Nanobody recognition of an Aeromicrobium DUF4439 protein

The target is a DUF4439 domain-containing protein from Aeromicrobium, possibly a single domain of it. Its site combines a helical face, where alanine, valine and leucine lie among arginines, with a C-terminal loop of acidic and nonpolar residues. None of these binders has been made or tested, and all structures and binding effects are computed predictions.

Target sequence: MSTATELRLTQRWLALEHEAIWTLGLVGARVPALADAAEDALATHSTTRDRLSDAVRKLGGSPVATQPSYDVAEPTNAATGRTLVRDVESRIAAACVRLVAATTDQARDRAVRGLRAAAVAEVRWGGEPDPFPGLD

Starting nanobody: EVQLVESGGGVVQPGGSLRLSCAASGFTFGRYAMYWYRQAAGIERELIAAILVSGTALYVDSVKGRFTISRDNSENTMYLQMNSLRAEDTGLYYCATEIILRSGKPVRYWGQGTLVTVSS

The two are predicted to dock like this:
């Protein structure tokens, strides 16, 4: 797999992390019931963004910048807010799978972890608690 | 208790087909993404397919177009339809999921694996 392919796919994931950060900021600001969850998710995605920026630089690229805004509908309640977040997480999951296919070793491990994190986030933003959660 | 039980493995000729099942219990099946991994001898387990809560199916390139992941939430079962099988598809096939506990902590669960052998 070429460095150019890994770089392109890593930049796609980074772009989606920028969109996730923006989307979570919007949801947290517009939907008070989701503000705490959005703040927690923002911290996670900010860490991932920084790691992907470093990965892009190590691959010889210039990390893609965040856009001034994204075409995301204004959430009007918790349900629409959750849908916006689940959508970007699903697209991050797809980007991660493409990287898994294109990489090996540490880069593949990062992509697998990204896929799993995005899938977990989709569950967390799904609304109702699991009626049969595991023991804690 | 969370359990994942794979079945459907067997011996098949190249070009043949198999359908794997993953029966799930102990959690709300439809609320979690599900995964298929495979492990060839001497190699680490590798992700090959995922099905998200939305129903979106994701595949690595080596199986795309030949394998189809699906789920039936009423039966608490995930499937992997494998067509046009090749010798390099030989290995143990595992299903997996990641459950979020009441504490918010994600915990990964694996099945025991089902063996697929593609040989002439």
């Amino acid at each position: 797999m070429s460095t150019a392919t890994e770089l392109r796919l890593t930049q796609r994931w980074l772009a989606l992390e920028h969109e996730a950060i923006w989307t979570l900021g919007l949801v947290g600001a517009r939907v008070p019931a989701l503000a705490d969850a959005a703040e927690d998710a923002l911290a996670t995605h900010s860490t991932t963004r920084d790691r992907l920026s470093d990965a892009v630089r190590k691959l010889g690229g210039s990390p893609v910048a965040t856009q001034p805004s994204y075409d995301v509908a204004e959430p009007t309640n918790a349900a629409t807010g959750r849908t916006l977040v689940r959508d970007v997480e699903s697209r991050i999951a797809a980007a991660c799978v493409r990287l898994v296919a294109a990489t090996t070793d540490q880069a593949r491990d990062r992509a697998v972890r990204g896929l799993r994190a995005a899938a977990v986030a989709e569950v967390r933003w799904g609304g109702e608690p699991d009626p049969f959660p595991g023991l804690d | 208790e969370v359990q994942l039980v794979e079945s459907g493995g067997g011996v098949v000729q190249p070009g043949g087909s198999l359908r794997l099942s993953c029966a799930a219990s102990g959690f709300t099946f439809g609320r979690y993404a599900m995964y298929w991994y495979r492990q060839a001898a001497g190699i680490e387990r590798e992700l090959i397919a995922a099905i998200l809560v939305s129903g979106t199916a994701l595949y690595v390139d080596s199986v795309k177009g030949r394998f189809t992941i699906s789920r039936d939430n009423s039966e608490n079962t995930m499937y992997l339809q494998m067509n046009s099988l090749r010798a390099e598809d030989t290995g143990l096939y595992y299903c997996a999921t990641e459950i979020i506990l009441r504490s918010g902590k994600p915990v990964r669960y694996w099945g025991q694996g089902t063996l697929v052998t593609v040989s002439s």

Numbering runs sequentially along each chain and follows no antibody convention. In the starting model, the binder's CDR1 meets target E128 and D130, CDR2 touches V97, and CDR3 covers the helix from R116 to R124 and reaches the target's tail. Each trial edits the best design so far, called the parent.

Trial 1. R31L+Y35E, both in CDR1, is disfavored by the calculation. In the parent, binder R31 hydrogen-bonds to the backbone of target E128, while Y35 grazes target L115, R116 and A119. A leucine side chain cannot donate that bond, and glutamate brings charge to a partly nonpolar patch. Either could matter, but the variant has no reliable placement to show which.

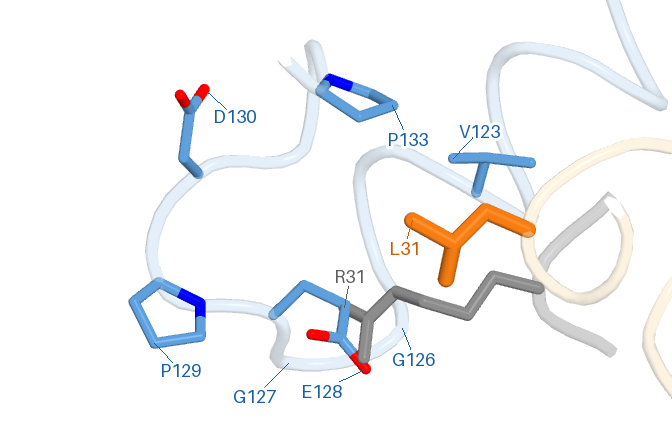
R31L near target V123, E128 and D130, with the old side chain gray, the new one orange and target residues blue. Dashes in these pictures mark polar contacts in a single prediction; the discussion ignores those that don't recur across predictions.

Trial 2. The calculation disfavors T28I+Y32R+I100N+R102N. The CDR1 edits remove the hydroxyls that hydrogen-bond to target D130. In CDR3, asparagines replace I100, which lies against target V120, V123 and R124, and R102, which rests on target P133. The new binding geometry is uncertain, and no single edit can be blamed.

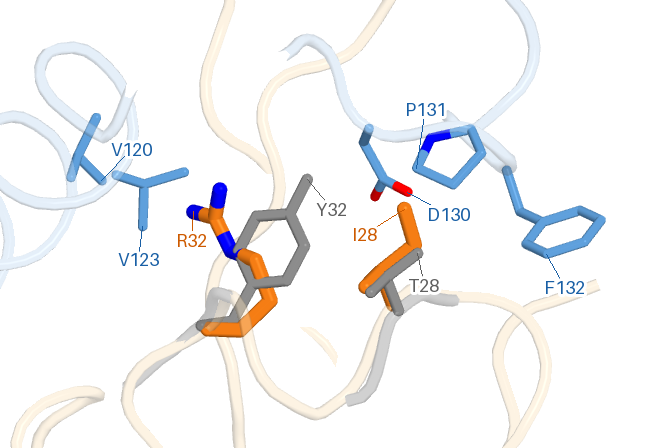
Y32R and T28I, overlaid on the parent's pose near target V123, D130 and F132.

Trial 3. Y35V alone is disfavored. This CDR1 tyrosine only brushes target L115, R116 and A119, yet with valine the binder cannot be placed with confidence. Such light contacts do not explain the result, although the ring may help support the binder's own loops.

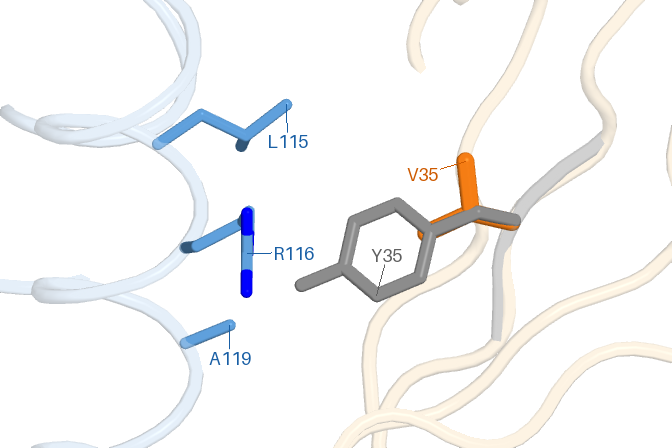
Y35V, overlaid on the parent's pose beside target L115, R116 and A119.

Trial 4. I100W+R102W is disfavored by the calculation. Bulky indoles replace the CDR3 side chains that meet the target helix at V120, V123 and R124 and the tail at P133. No dependable complex emerges, so crowding is a possible cause that cannot be confirmed.

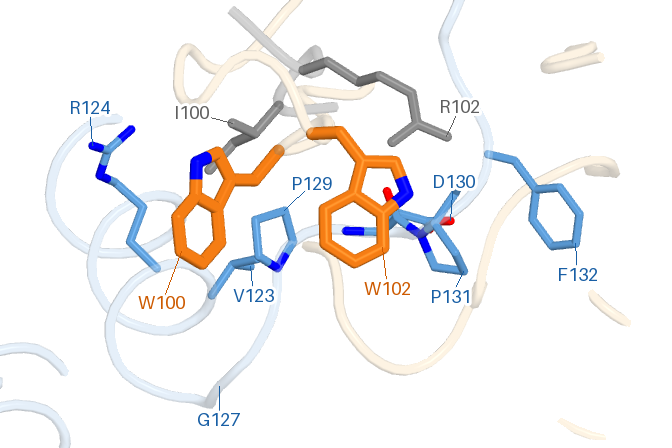
I100W and R102W, with target V123, R124, P129 and F132.

Trial 5. For R31N+A33I+L58N+R108E, the calculation favors the parent. The edits shorten the binder's donor to target E128, add bulk near A119, turn a nonpolar CDR2 contact with V97 polar, and reverse a positive charge beside R116. The charge reversal looks complementary, but its effect cannot be separated from the others in this uncertain complex.

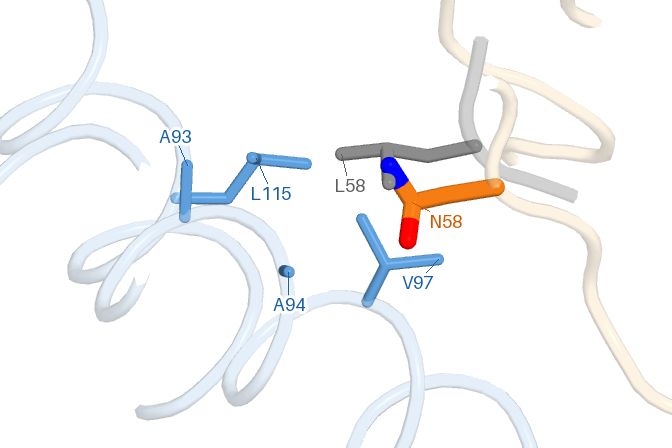
L58N, with target A93, A94, V97 and L115.

Trial 6. The pair A33K+L52I is disfavored. Binder A33 in CDR1 and L52 in CDR2 make only glancing contact with target A119 and A93, respectively. A long, charged lysine may fit poorly beside alanine, and isoleucine moves a branch closer to the backbone, but the model offers no trustworthy new contacts.

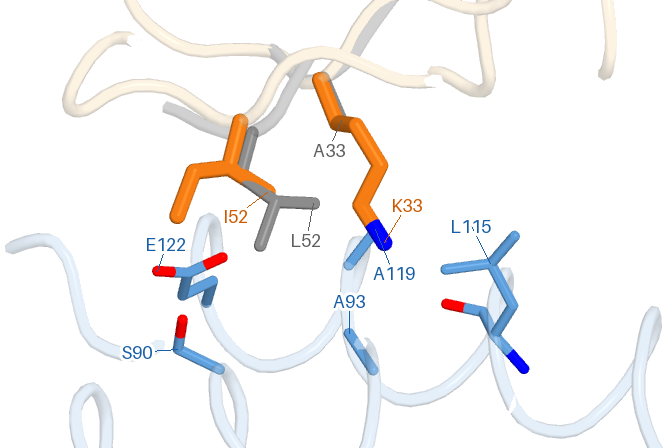
A33K and L52I, overlaid on the parent's pose near target S90, A93, A119 and E122.

Trial 7. The calculation disfavors R31H+R108W. Histidine has less reach than the CDR1 arginine that bonds to the backbone of target E128. In CDR3, tryptophan removes a like charge beside target R116 but adds a large ring. With the variant's position unresolved, the balance of these effects is unknown.

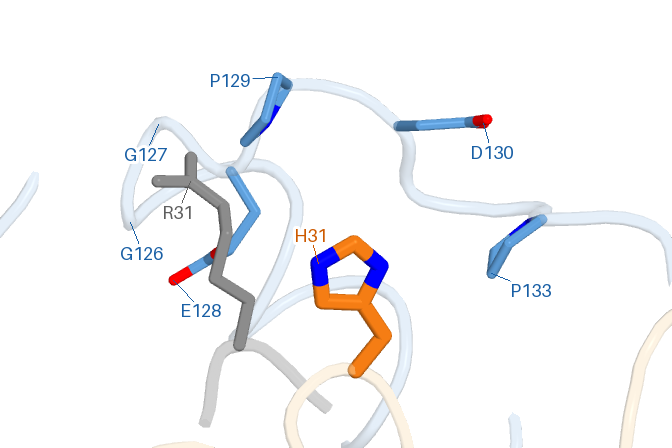
R31H beside the target loop, including E128, P129 and D130.

Trial 8. I100Y+R108W is disfavored relative to the parent. Both edits put aromatic rings where CDR3 meets the target helix, the first around V120, V123 and R124 and the second at R116. The helix may not accommodate them, though the predicted complex is too uncertain to show a clash.

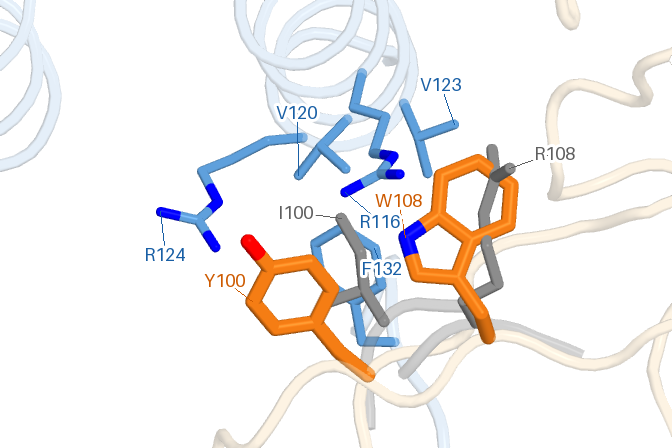
I100Y and R108W, with target R116, V120, V123 and R124.

Trial 9. On its own, I100Y is disfavored by the calculation. Replacing the isoleucine that sits against target V120, V123 and R124 is enough to lose a well-defined complex. This suggests that the patch suits a compact aliphatic side chain better than a long ring with a polar tip.

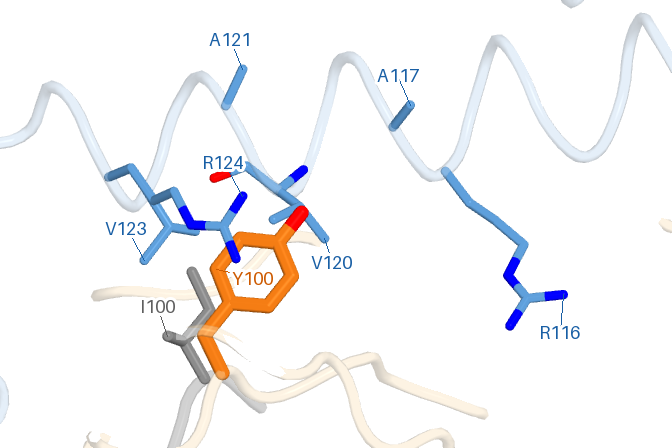
I100Y, overlaid on the parent's pose near target V120, V123 and R124.

Trial 10. Y35A+G104P is disfavored. Alanine removes the CDR1 ring near target L115, R116 and A119. Proline restricts the CDR3 backbone just where binder G104 hydrogen-bonds to target R124, and could distort the loop. The variant has no convincing placement, and the two effects remain entangled.

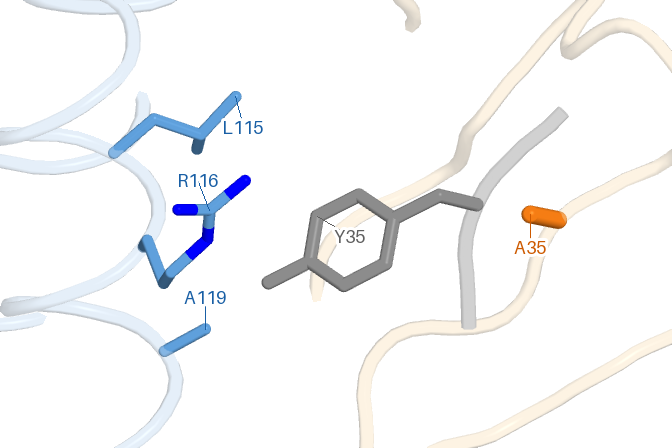
Y35A, with target L115, R116 and A119.

Trial 11. The calculation favors I100L, and this variant becomes the parent. Leucine lies against target V120, V123 and R124, as isoleucine does. It keeps the size and nonpolar character suited to two valines and an arginine's hydrocarbon stem. Its different branching may fit better here, but the unchanged partners do not explain the gain.

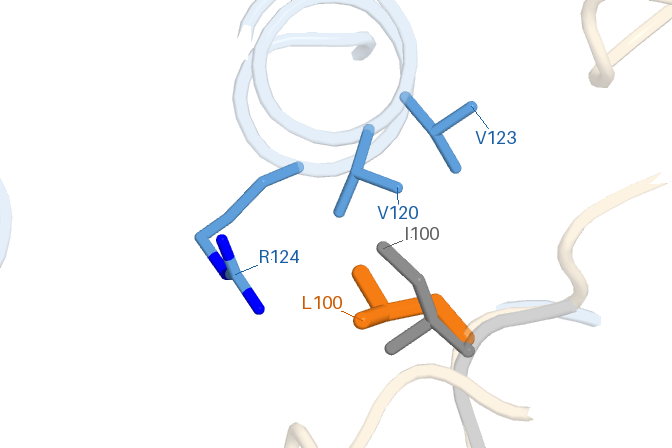
I100L, with target V120, V123 and R124.

Trial 12. R31N is disfavored by the calculation. Binder R31 hydrogen-bonds to the backbone of target E128, whereas asparagine only skims V123 and E128. Asparagine can also donate hydrogen bonds, so the likely shortcoming is its reach.

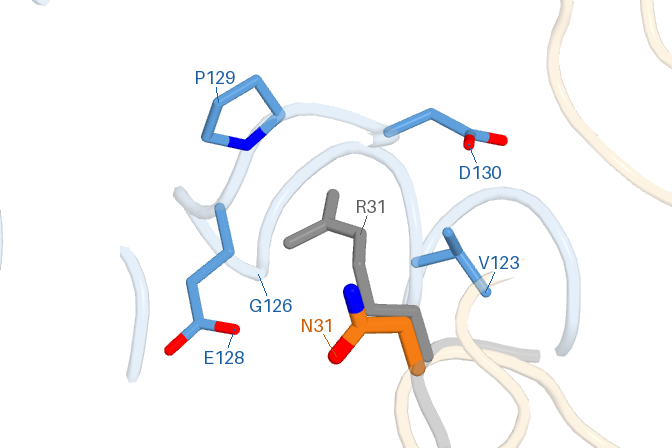
R31N, with target V123, E128, P129 and D130.

Trial 13. A50V+L101R is strongly favored, and both edits are carried forward. In CDR2, A50 has no persistent target contact, while the larger valine reaches target L115. In CDR3, the leucine contact with target D136 gives way to an arginine contact with L135. Binder Y35 also settles against target R116. New nonpolar packing at L115 is a plausible source of the gain, but neither edit is tried alone.

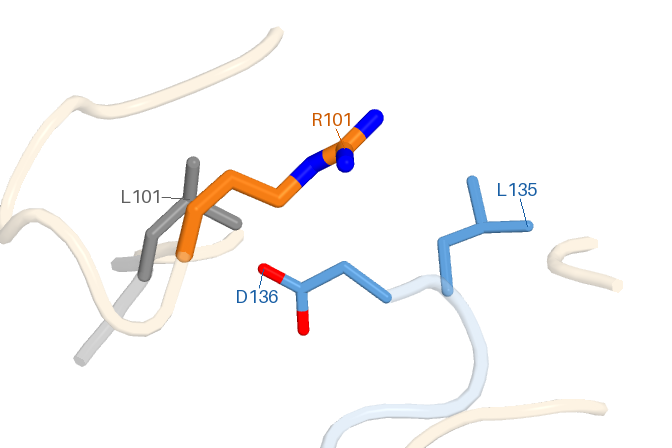
L101R, with target L135 and D136.

Trial 14. The calculation favors E98D+L100I+R101L+R108H, which becomes the parent and restores the starting residues at CDR3 positions 100 and 101. The shorter D98 keeps the salt bridge to target R116 and the packing against R116 and V120. H108 replaces a like charge beside R116 with a hydrogen bond to it. I100 retains the same helix partners, and L101 spreads along target G134, L135 and D136. Elsewhere, binder R31 gains contact with target P129 and D130, and Y32 gains a hydrogen bond to D130, while L52 loses target E122. Reduced repulsion at R116 may contribute, although the result belongs to the four edits together.

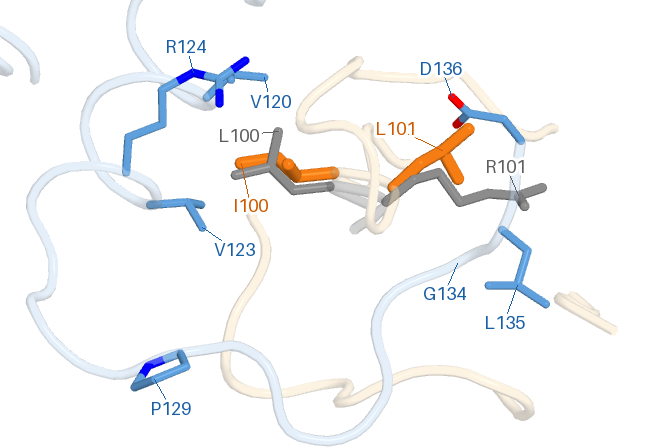
L100I and R101L, with target V120, V123, R124 and G134 through D136.

Trial 15. S103H is disfavored. The CDR3 serine hydrogen-bonds to target D136, whereas histidine finds no lasting partner. Packing of binder Y32 against target D130, and of L101 against target G134, is also lost. A small hydroxyl appears to suit the acidic end of the tail better than an imidazole ring does.

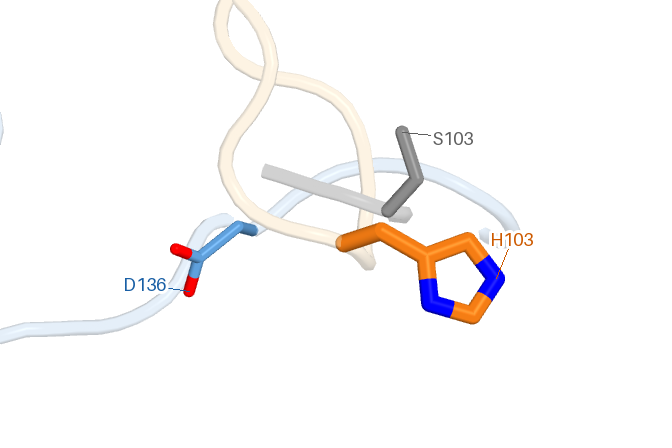
S103H, with target D136.

Trial 16. H108E is disfavored by the calculation. Glutamate stays against target R116 and exchanges the histidine's hydrogen bond for a salt bridge. However, packing is lost between binder D98 and target R116, binder I100 and target R124, and binder R31 and target P129. A second carboxylate may compete with D98 for the same arginine and shift the interface, at a cost the new bridge does not repay.

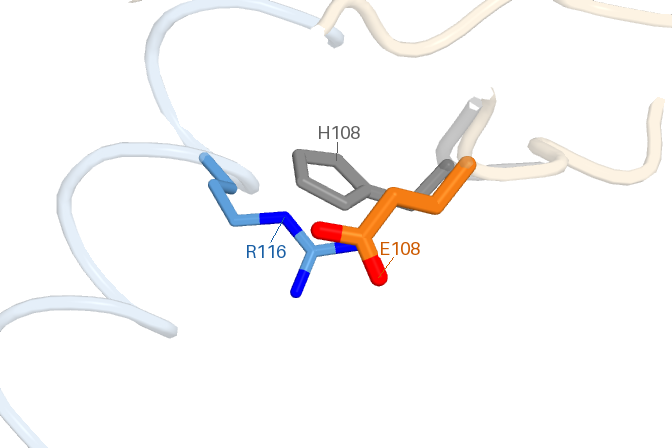
H108E, with target R116.

Trial 17. The calculation disfavors R31F. Arginine lies along target V123, P129 and D130 and bonds to the E128 backbone. Phenylalanine instead rests on E128, P131 and P133, with no side-chain donor. Binder T28 and Y32 lose their hydrogen bonds to target D130, and Y32 its packing there. Binder R102 gains a salt bridge to D130, which apparently does not make up for the disrupted CDR1 network.

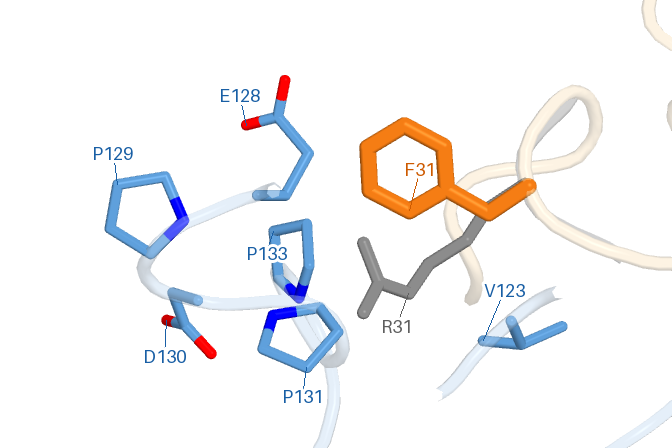
R31F, with target E128, D130, P131 and P133.

The best design overall is that of trial 14. It differs from the start by A50V+E98D+R108H, is strongly favored over it, and has a confidently predicted interface.

Final nanobody: EVQLVESGGGVVQPGGSLRLSCAASGFTFGRYAMYWYRQAAGIERELIAVILVSGTALYVDSVKGRFTISRDNSENTMYLQMNSLRAEDTGLYYCATDIILRSGKPVHYWGQGTLVTVSS

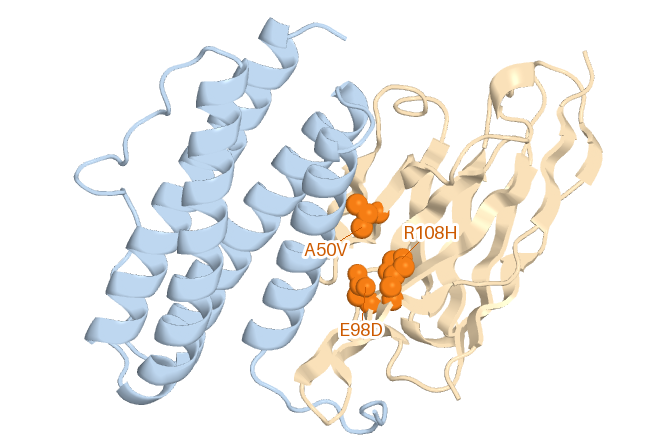
The whole final complex, with the target pale blue, the binder pale orange and the side chains that differ from the start as orange spheres.

On the target's helical face, the predictions favor nonpolar side chains of moderate size. Binder V50 meets target L115, while binder L52 and L58 cover S90, A93, A94 and V97. Framework residues L47, V60 and D61 extend the contact to target V100 and A101. Position 100 suits isoleucine or leucine against target V120, V123 and R124, with binder P106 also on V120. Around target R116, the favored arrangement is tyrosine at binder position 35, an acid at 98 and histidine at 108.

Along the target's loop, the predictions favor hydrogen-bond donors of suitable length: binder R31 for the E128 backbone, T28 and Y32 for D130, and S103 for D136. Binder L101 and R102 lie along the tail, with R102 bonding backbone to backbone with target G134, while the backbone of binder G104 engages target R124.

The calculations argue against asparagine or phenylalanine at binder position 31, valine at 35, tyrosine at 100, histidine at 103, and glutamate at 108 alongside D98. Against this target, a new salt bridge can leave predicted binding worse when the contacts around it are lost.